Designing a minibinder for a DUF86 domain-containing protein

The site on this DUF86 domain-containing protein poses a problem of mixed chemistry. It is mostly helical, with oily isoleucines and leucines set among lysines, glutamates and other polar residues. A binder has to cover nonpolar surface while leaving the charged groups with either water or a suitable partner.

The target sequence is: MNIERIGRYKDKLNIISERKQDIEEWISGYDSSGFVADKKTRLAVYKAFQELVEASFDIAAMACKDLKIIPKDDYTNVDLLFEKKIINKSLKNALSESNGLRNRLVHRYNGLDDSLAFDSIMGHLTAISGFSEVIEIWLKSNL

The starting design, a 63-residue helical minibinder, is: QERREIIRELFRAKKVIRKMIMDLTFIAILLGDSPEAEELRRIVERLKEEDKRLEEAIQALRQ

Predicted structure:
């Protein structure tokens, strides 16, 4: 893996880190009812979460390609990383659930419960930090 | 309130630390299996400890 490719991984991981920090700062001190009532913060958090999840799945597709697996759709790529033992089942499930929420936030066609979204986003931020760590370790091992 | 402003400054400090962590982690990756890379990884671990201490300070200020 060359330096330019490693740099692309770093750029995506930086997006995850920055968006996670943004969300944590913006919701600092909120409970779900405060979050629901603050439309400006809520929309900003949803956009940041969308970007964070997109970067995570970009990494998954890049990792599939670097493992010589033809990358597919988002859900399939995460399943492939699990099958190759790059991520465990808990992380696979958390990434899949995060992508489900991201798709609902983008479309909003099934109705979105903002209180449930708040709780879900908080749980997903922790799991996605675990994904970042797994990718960093995997990159170190595959140089 | 002053407490909220202090918390914002602590979040700004955390952003700086996490950027240092990412930069040094990737420099260590590029240096491969070497004493220089190991030293950088030790520095990264200390920065992660300080990031956690800043998080604890933020939580204490919210009470």
């Amino acid at each position: 893996m060359n330096i330019e490719r490693i740099g692309r991984y770093k750029d995506k991981l930086n997006i995850i880190s920055e968006r996670k920090q943004d969300i944590e700062e913006w919701i600092s001190g909120y409970d779900s009812s405060g979050f629901v009532a603050d439309k400006k913060t809520r929309l900003a958090v949803y956009k940041a979460f969308q970007e964070l999840v997109e970067a995570s799945f970009d990494i998954a597709a890049m990792a599939c390609k670097d493992l010589k697996i033809i990358p597919k759709d988002d859900y399939t790529n995460v399943d492939l990383l699990f099958e190759k033992k790059i991520i465990n089942k808990s992380l696979k499930n958390a990434l899949s659930e995060s992508n489900g929420l991201r798709n609902r936030l983008v479309h909003r066609y099934n109705g979105l419960d903002d209180s449930l979204a708040f709780d879900s986003i908080m749980g997903h931020l922790t799991a996605i930090s675990g994904f970042s760590e797994v990718i960093e370790i995997w990159l170190k091992s595959n140089l | 309130q002053e407490r909220r402003e202090i918390i914002r400054e602590l979040f700004r400090a955390k952003k700086v630390i996490r950027k240092m962590i990412m930069d040094l982690t990737f420099i260590a990756i590029l240096l491969g299996d070497s004493p220089e890379a190991e030293e950088l990884r030790r520095i990264v671990e200390r920065l992660k400890e300080e990031d956690k201490r800043l998080e604890e300070a933020i939580q204490a200020l919210r009470q």

All structures and binding outcomes here are computed predictions, not measurements. Each candidate carries one mutation and is compared with the template, meaning the best design so far.

1. Problem: What does F11I, in the binder's first helix, do? Solution: Predicted affinity falls sharply. The phenylalanine lies against target E24, E25 and S28, whereas isoleucine reaches only E25. New contacts elsewhere with target I3 and I6 do not make up the difference, suggesting that a flat ring covers this polar patch better than a branched chain.

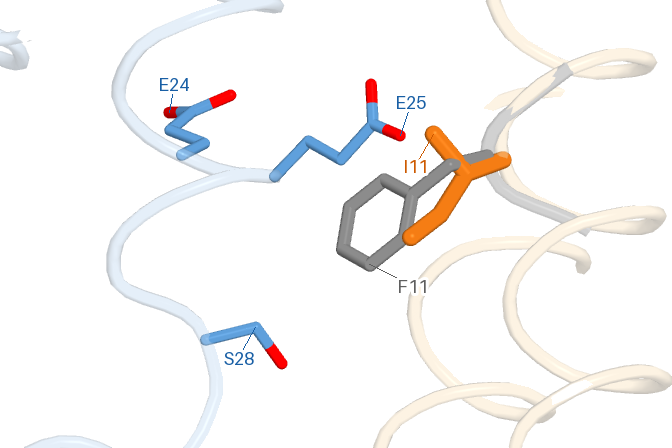
F11I beside target E24, E25 and S28, with the old side chain gray, the new one orange and target residues blue. The close-ups each come from a single predicted structure, whose polar contacts are dashed; only those that persist from model to model count as bonds in the text.

2. Problem: How does I29W, farther along that helix, fare? Solution: It brings a large fall in predicted affinity. Isoleucine nestles against target L139, K140 and L143, but the tryptophan candidate cannot be placed reliably. The double ring may be too bulky for this spot.

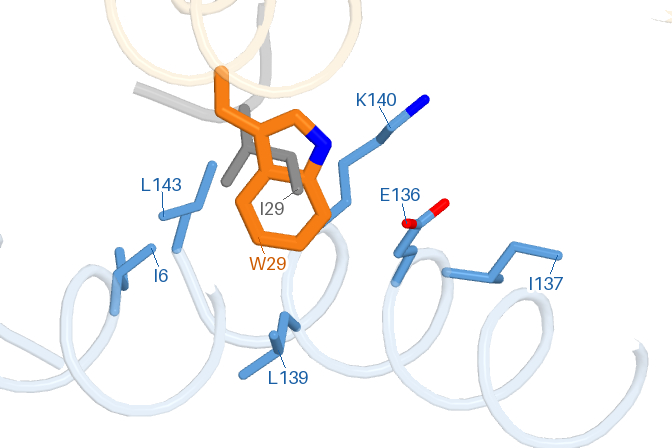
I29W with nearby target residues, including L139, K140 and L143.

3. Problem: What happens when D23E lengthens an acidic side chain in the first helix? Solution: Predicted affinity holds about steady, and the template stays. Either acid forms a salt bridge with target K10, so the extra length seems tolerable, although binder M22 loses touch with that lysine.

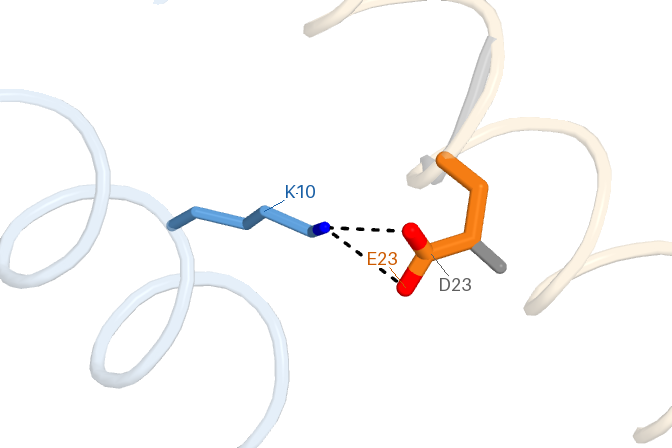
D23E next to target K10.

4. Problem: Does R62K, near the end of the second helix, make a difference? Solution: Predicted affinity is essentially unchanged, so the mutation is not kept. Lysine preserves the positive charge, along with the hydrogen bond and contact to target S28. Giving up arginine's contact with target G29 appears to cost little.

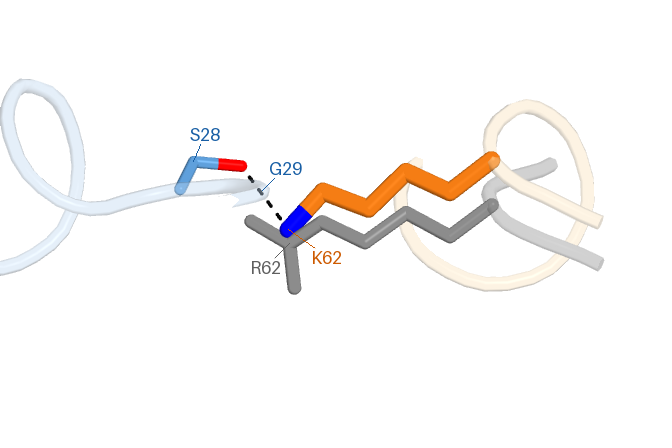
R62K alongside target S28 and G29.

5. Problem: What follows when R18Q removes a charge from the first helix? Solution: Predicted affinity falls steeply. Arginine rests against target Q21 near the like charge of target K20, so a neutral replacement might look helpful. Yet glutamine yields no dependable binding arrangement, implying that arginine contributes more than any repulsion takes away.

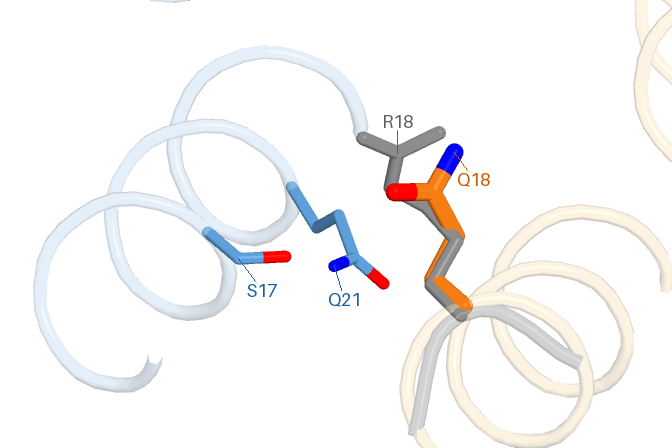
R18Q with target S17 and Q21.

6. Problem: How does D23L, exchanging an acid for a hydrocarbon, compare? Solution: The fall in predicted affinity is large. Leucine cannot reproduce aspartate's salt bridge with target K10, and the candidate's placement becomes uncertain. Since glutamate is tolerated, negative charge is probably what matters here.

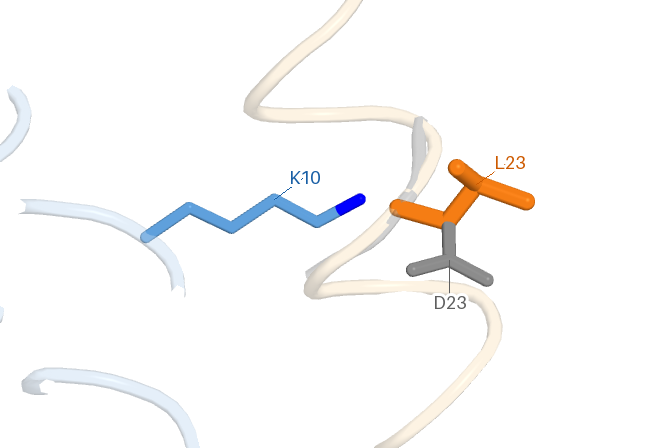
D23L laid onto the template's pose, beside target K10.

7. Problem: What comes of adding a hydroxyl in the first helix with F26Y? Solution: Predicted affinity falls a long way. Phenylalanine sits among target I6, K10, L13 and L139, a largely oily pocket, while the tyrosine version has no clear fit. The hydroxyl may lack room or a hydrogen-bonding partner.

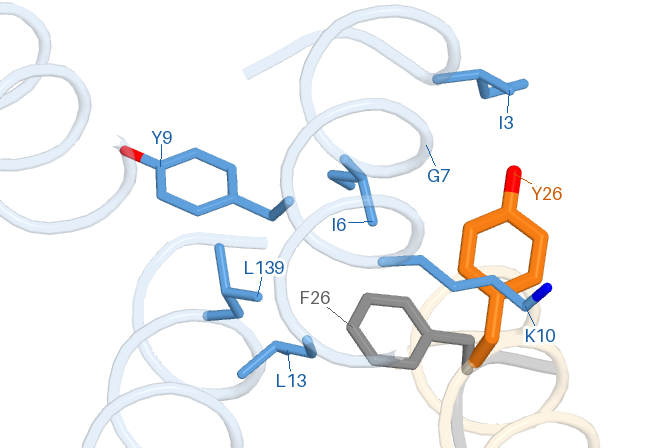
F26Y amid target residues including I6, K10, L13 and L139.

8. Problem: And F26Q, with a flexible amide at the same position? Solution: Again predicted affinity falls sharply. The ring that meets target I6, L13 and L139 is gone, and no trustworthy complex emerges. A polar amide is likely a poor match for those hydrocarbon neighbours.

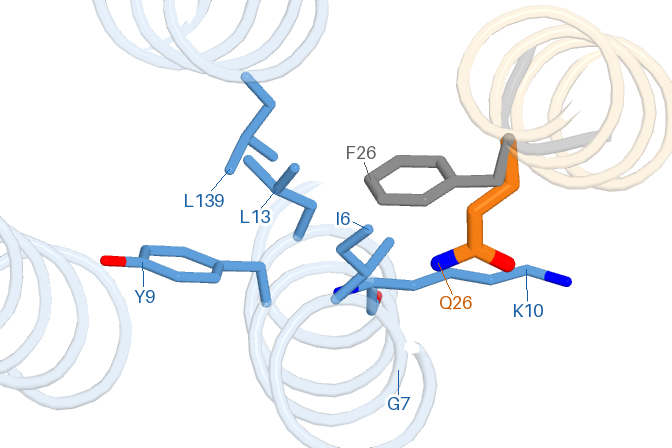
F26Q superimposed on the template's pose, near target I6, K10, L13 and L139.

9. Problem: What does a smaller, more polar ring do in F11H? Solution: Predicted affinity falls. Histidine keeps contact with target E25 but loses E24 and S28. Elsewhere, contacts with target E136 and G29 disappear and one with I3 appears. The setback is milder than with isoleucine, perhaps because a flat ring remains.

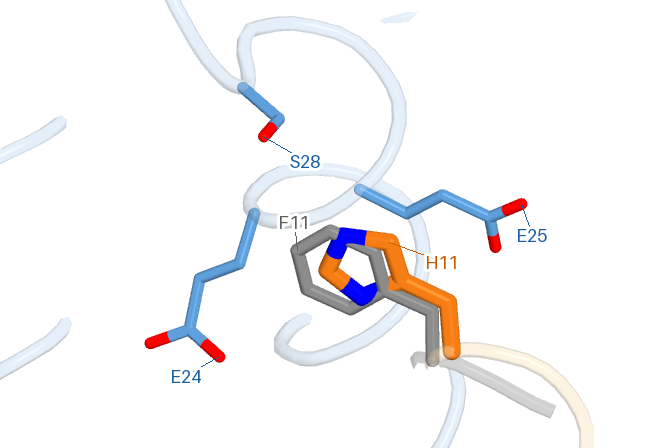
F11H with target E24, E25 and S28.

10. Problem: How does the second helix respond to R41K? Solution: The candidate's predicted affinity falls. Arginine leans against target K140 despite their shared charge. Lysine stays nearby without making that contact, plausibly keeping the repulsion without the benefit. Binder R62 also parts from target G29.

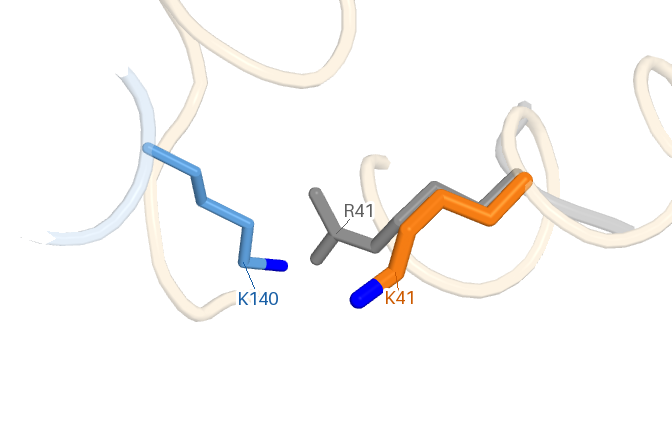
R41K near target K140.

11. Problem: What is the effect of a small polar residue, as in F11S? Solution: Predicted affinity falls heavily. Where phenylalanine spans target E24, E25 and S28, serine leaves the binding geometry unresolved. Polar as this patch is, broad coverage seems to count for more than a hydroxyl.

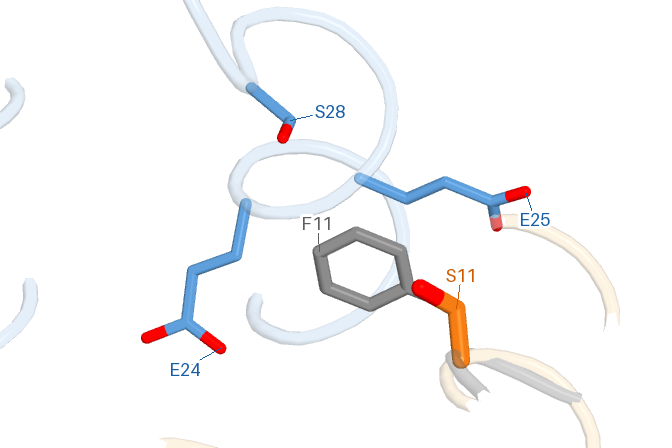
F11S laid onto the template's pose, with target E24, E25 and S28.

12. Problem: What happens with M22R in the first helix? Solution: A steep fall in predicted affinity follows. Methionine fits against target K10, L13 and N14, whereas the arginine candidate finds no convincing position. A positive group is probably unwelcome between a lysine and a leucine.

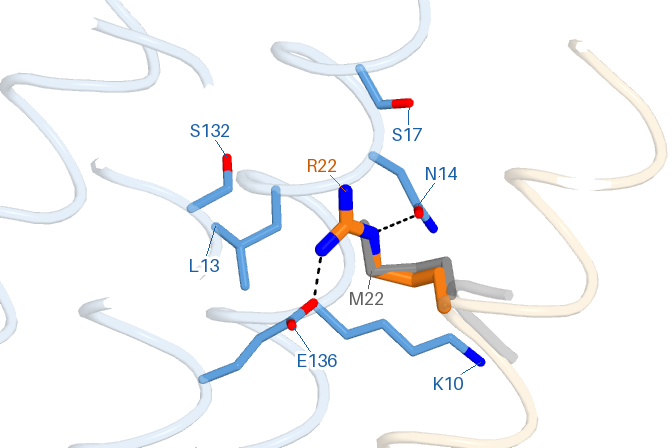
M22R among target residues including K10, L13 and N14.

13. Problem: How does the larger ring of F26W fare? Solution: Predicted affinity falls far below the template's. Phenylalanine's contacts with target I6, K10, L13 and L139 give way to an uncertain arrangement. Aromatic character alone seems insufficient, and the pocket may be too tight for tryptophan.

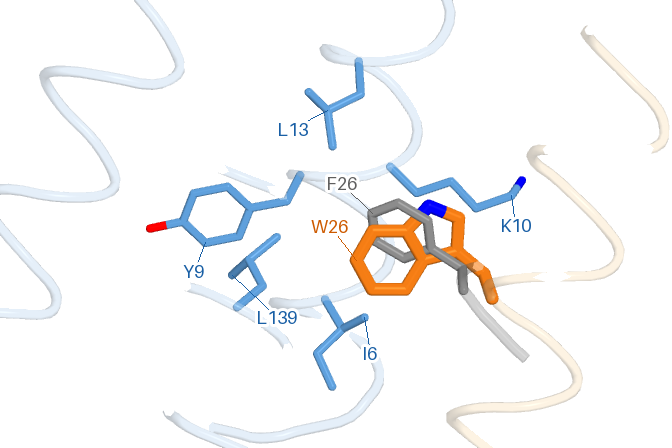
F26W with target I6, Y9, K10, L13 and L139.

14. Problem: What does R62N, a shorter, neutral residue near the binder's end, change? Solution: Predicted affinity rises, and this candidate becomes the template. Asparagine retains the hydrogen bond to target S28 and the contact with G29, though it no longer presses against S28. Binder K15 also loses its salt bridge to target D22. A compact amide may suit this loop, but the contacts alone do not explain the gain.

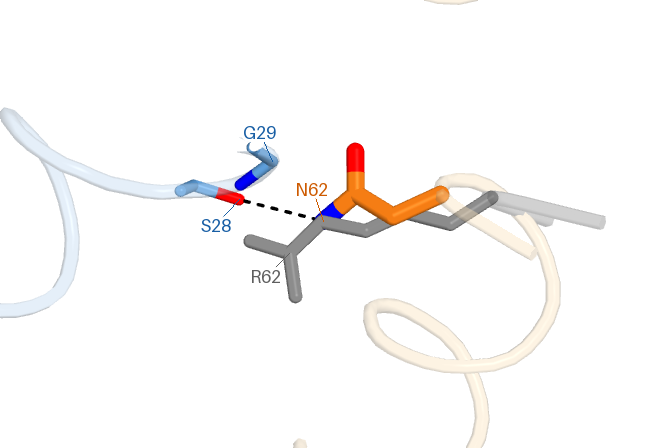
R62N beside target S28 and G29.

15. Problem: With binder N62 in place, what does K14R do in the first helix? Solution: Predicted affinity rises, so the template now carries both mutations. Lysine and arginine each merely graze target Q21, and binder K15 loses its contact with that residue. Nothing in these contacts accounts for the improvement.

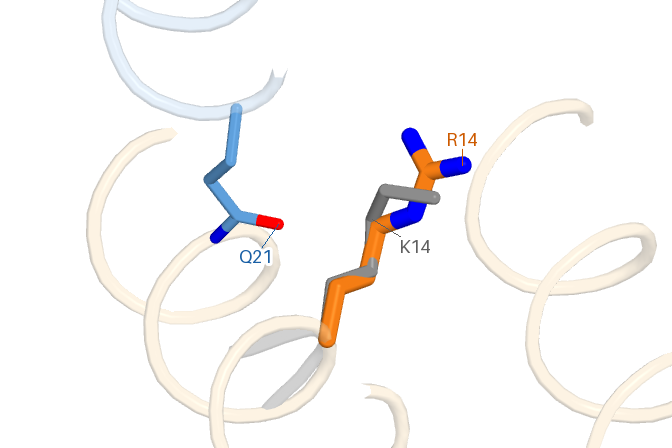
K14R near target Q21.

16. Problem: How does this template respond to F26K? Solution: Its predicted affinity falls sharply. Phenylalanine's seat among target I6, L13 and L139 has no well-defined counterpart with lysine. Putting a positive charge in an oily pocket beside target K10 is likely costly.

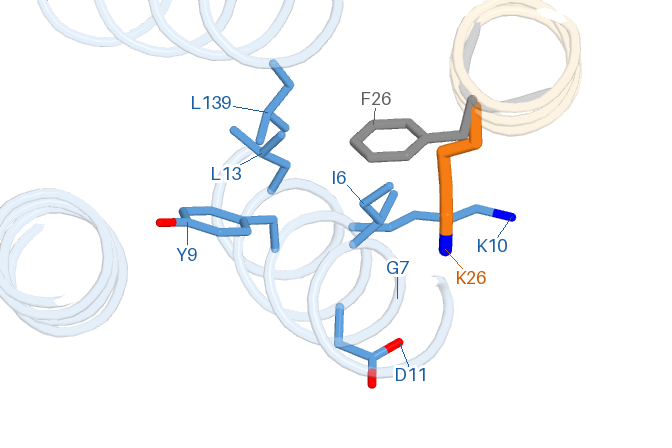
F26K superimposed on the template's pose, near target I6, K10, L13 and L139.

17. Problem: What if R14A trims that side chain to a methyl group? Solution: Predicted affinity falls by a wide margin. Alanine, like arginine, only brushes target Q21, so direct contact offers little explanation. Binder K15 regains its contact with Q21, while binder E55 now lies near the like charge of target E24. Losing a positive charge near this acidic region may contribute.

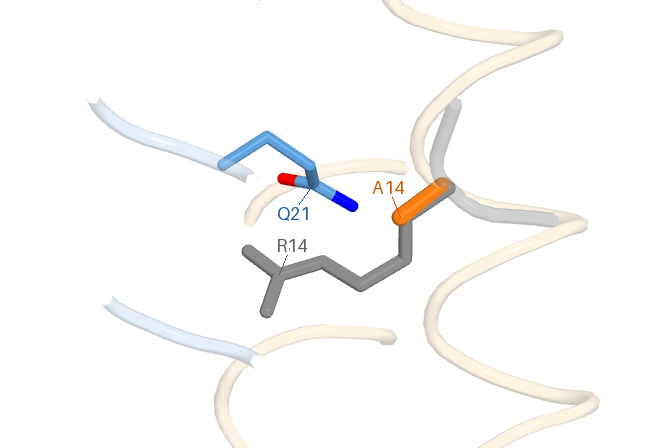
R14A beside target Q21.

18. Problem: What about F26L, which is nonpolar but has no ring? Solution: The result is a large fall in predicted affinity. Leucine keeps contact with target K10 but misses I6, L13 and L139. Binder M22 and L30 also lose target N14 and I6, respectively. The pocket apparently needs phenylalanine's reach and shape as well as its oiliness.

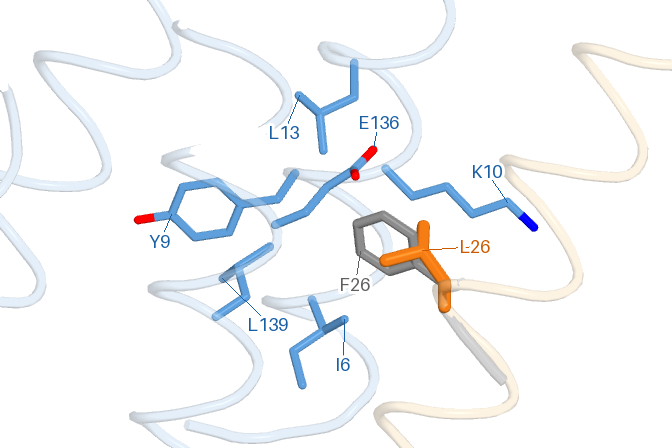
F26L among target residues including I6, K10, L13 and L139.

19. Problem: What does a still shorter side chain do in N62S? Solution: Predicted affinity falls, and asparagine stays. Serine only skims target S28, losing both the hydrogen bond and the contact with target G29, although binder K15 meets target Q21 again. It is probably too short to engage the loop.

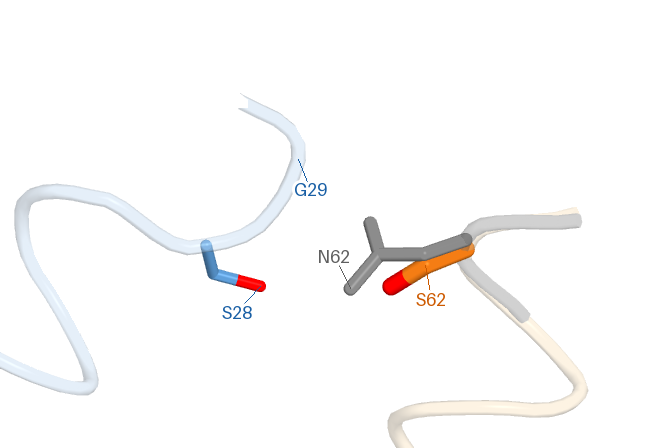
N62S with target S28 and G29.

The best design overall combines R62N and K14R, and its predicted affinity is far above that of the start. Its interface is modelled with confidence.

Its sequence is: QERREIIRELFRARKVIRKMIMDLTFIAILLGDSPEAEELRRIVERLKEEDKRLEEAIQALNQ

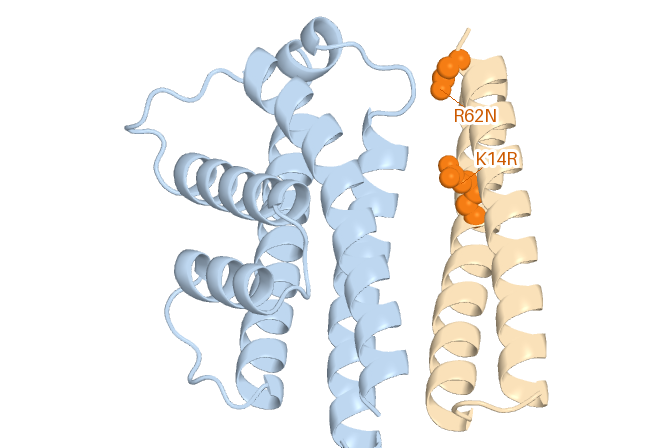
The whole final complex, with the target pale blue, the binder pale orange and the side chains changed by K14R and R62N as orange spheres.

The predictions favor a nonpolar core on the binder's first helix. F26 fills the pocket formed by target I6, K10, L13 and L139, flanked by binder M22, I29 and L30, while binder F11 covers target E24, E25 and S28. Phenylalanine outperforms every alternative tried at both positions.

Around that core, they favor an acid at binder position 23 to pair with target K10, and arginine at positions 14, 18 and 41. In the final model, binder R18 hydrogen bonds to target Q21 and forms a salt bridge with target E24. At binder position 62, asparagine does best, with enough reach to hydrogen bond to target S28.

They argue against adding bulk, polarity or charge to the core, shrinking its rings, or replacing an arginine simply because it lies near a target lysine or makes little direct contact.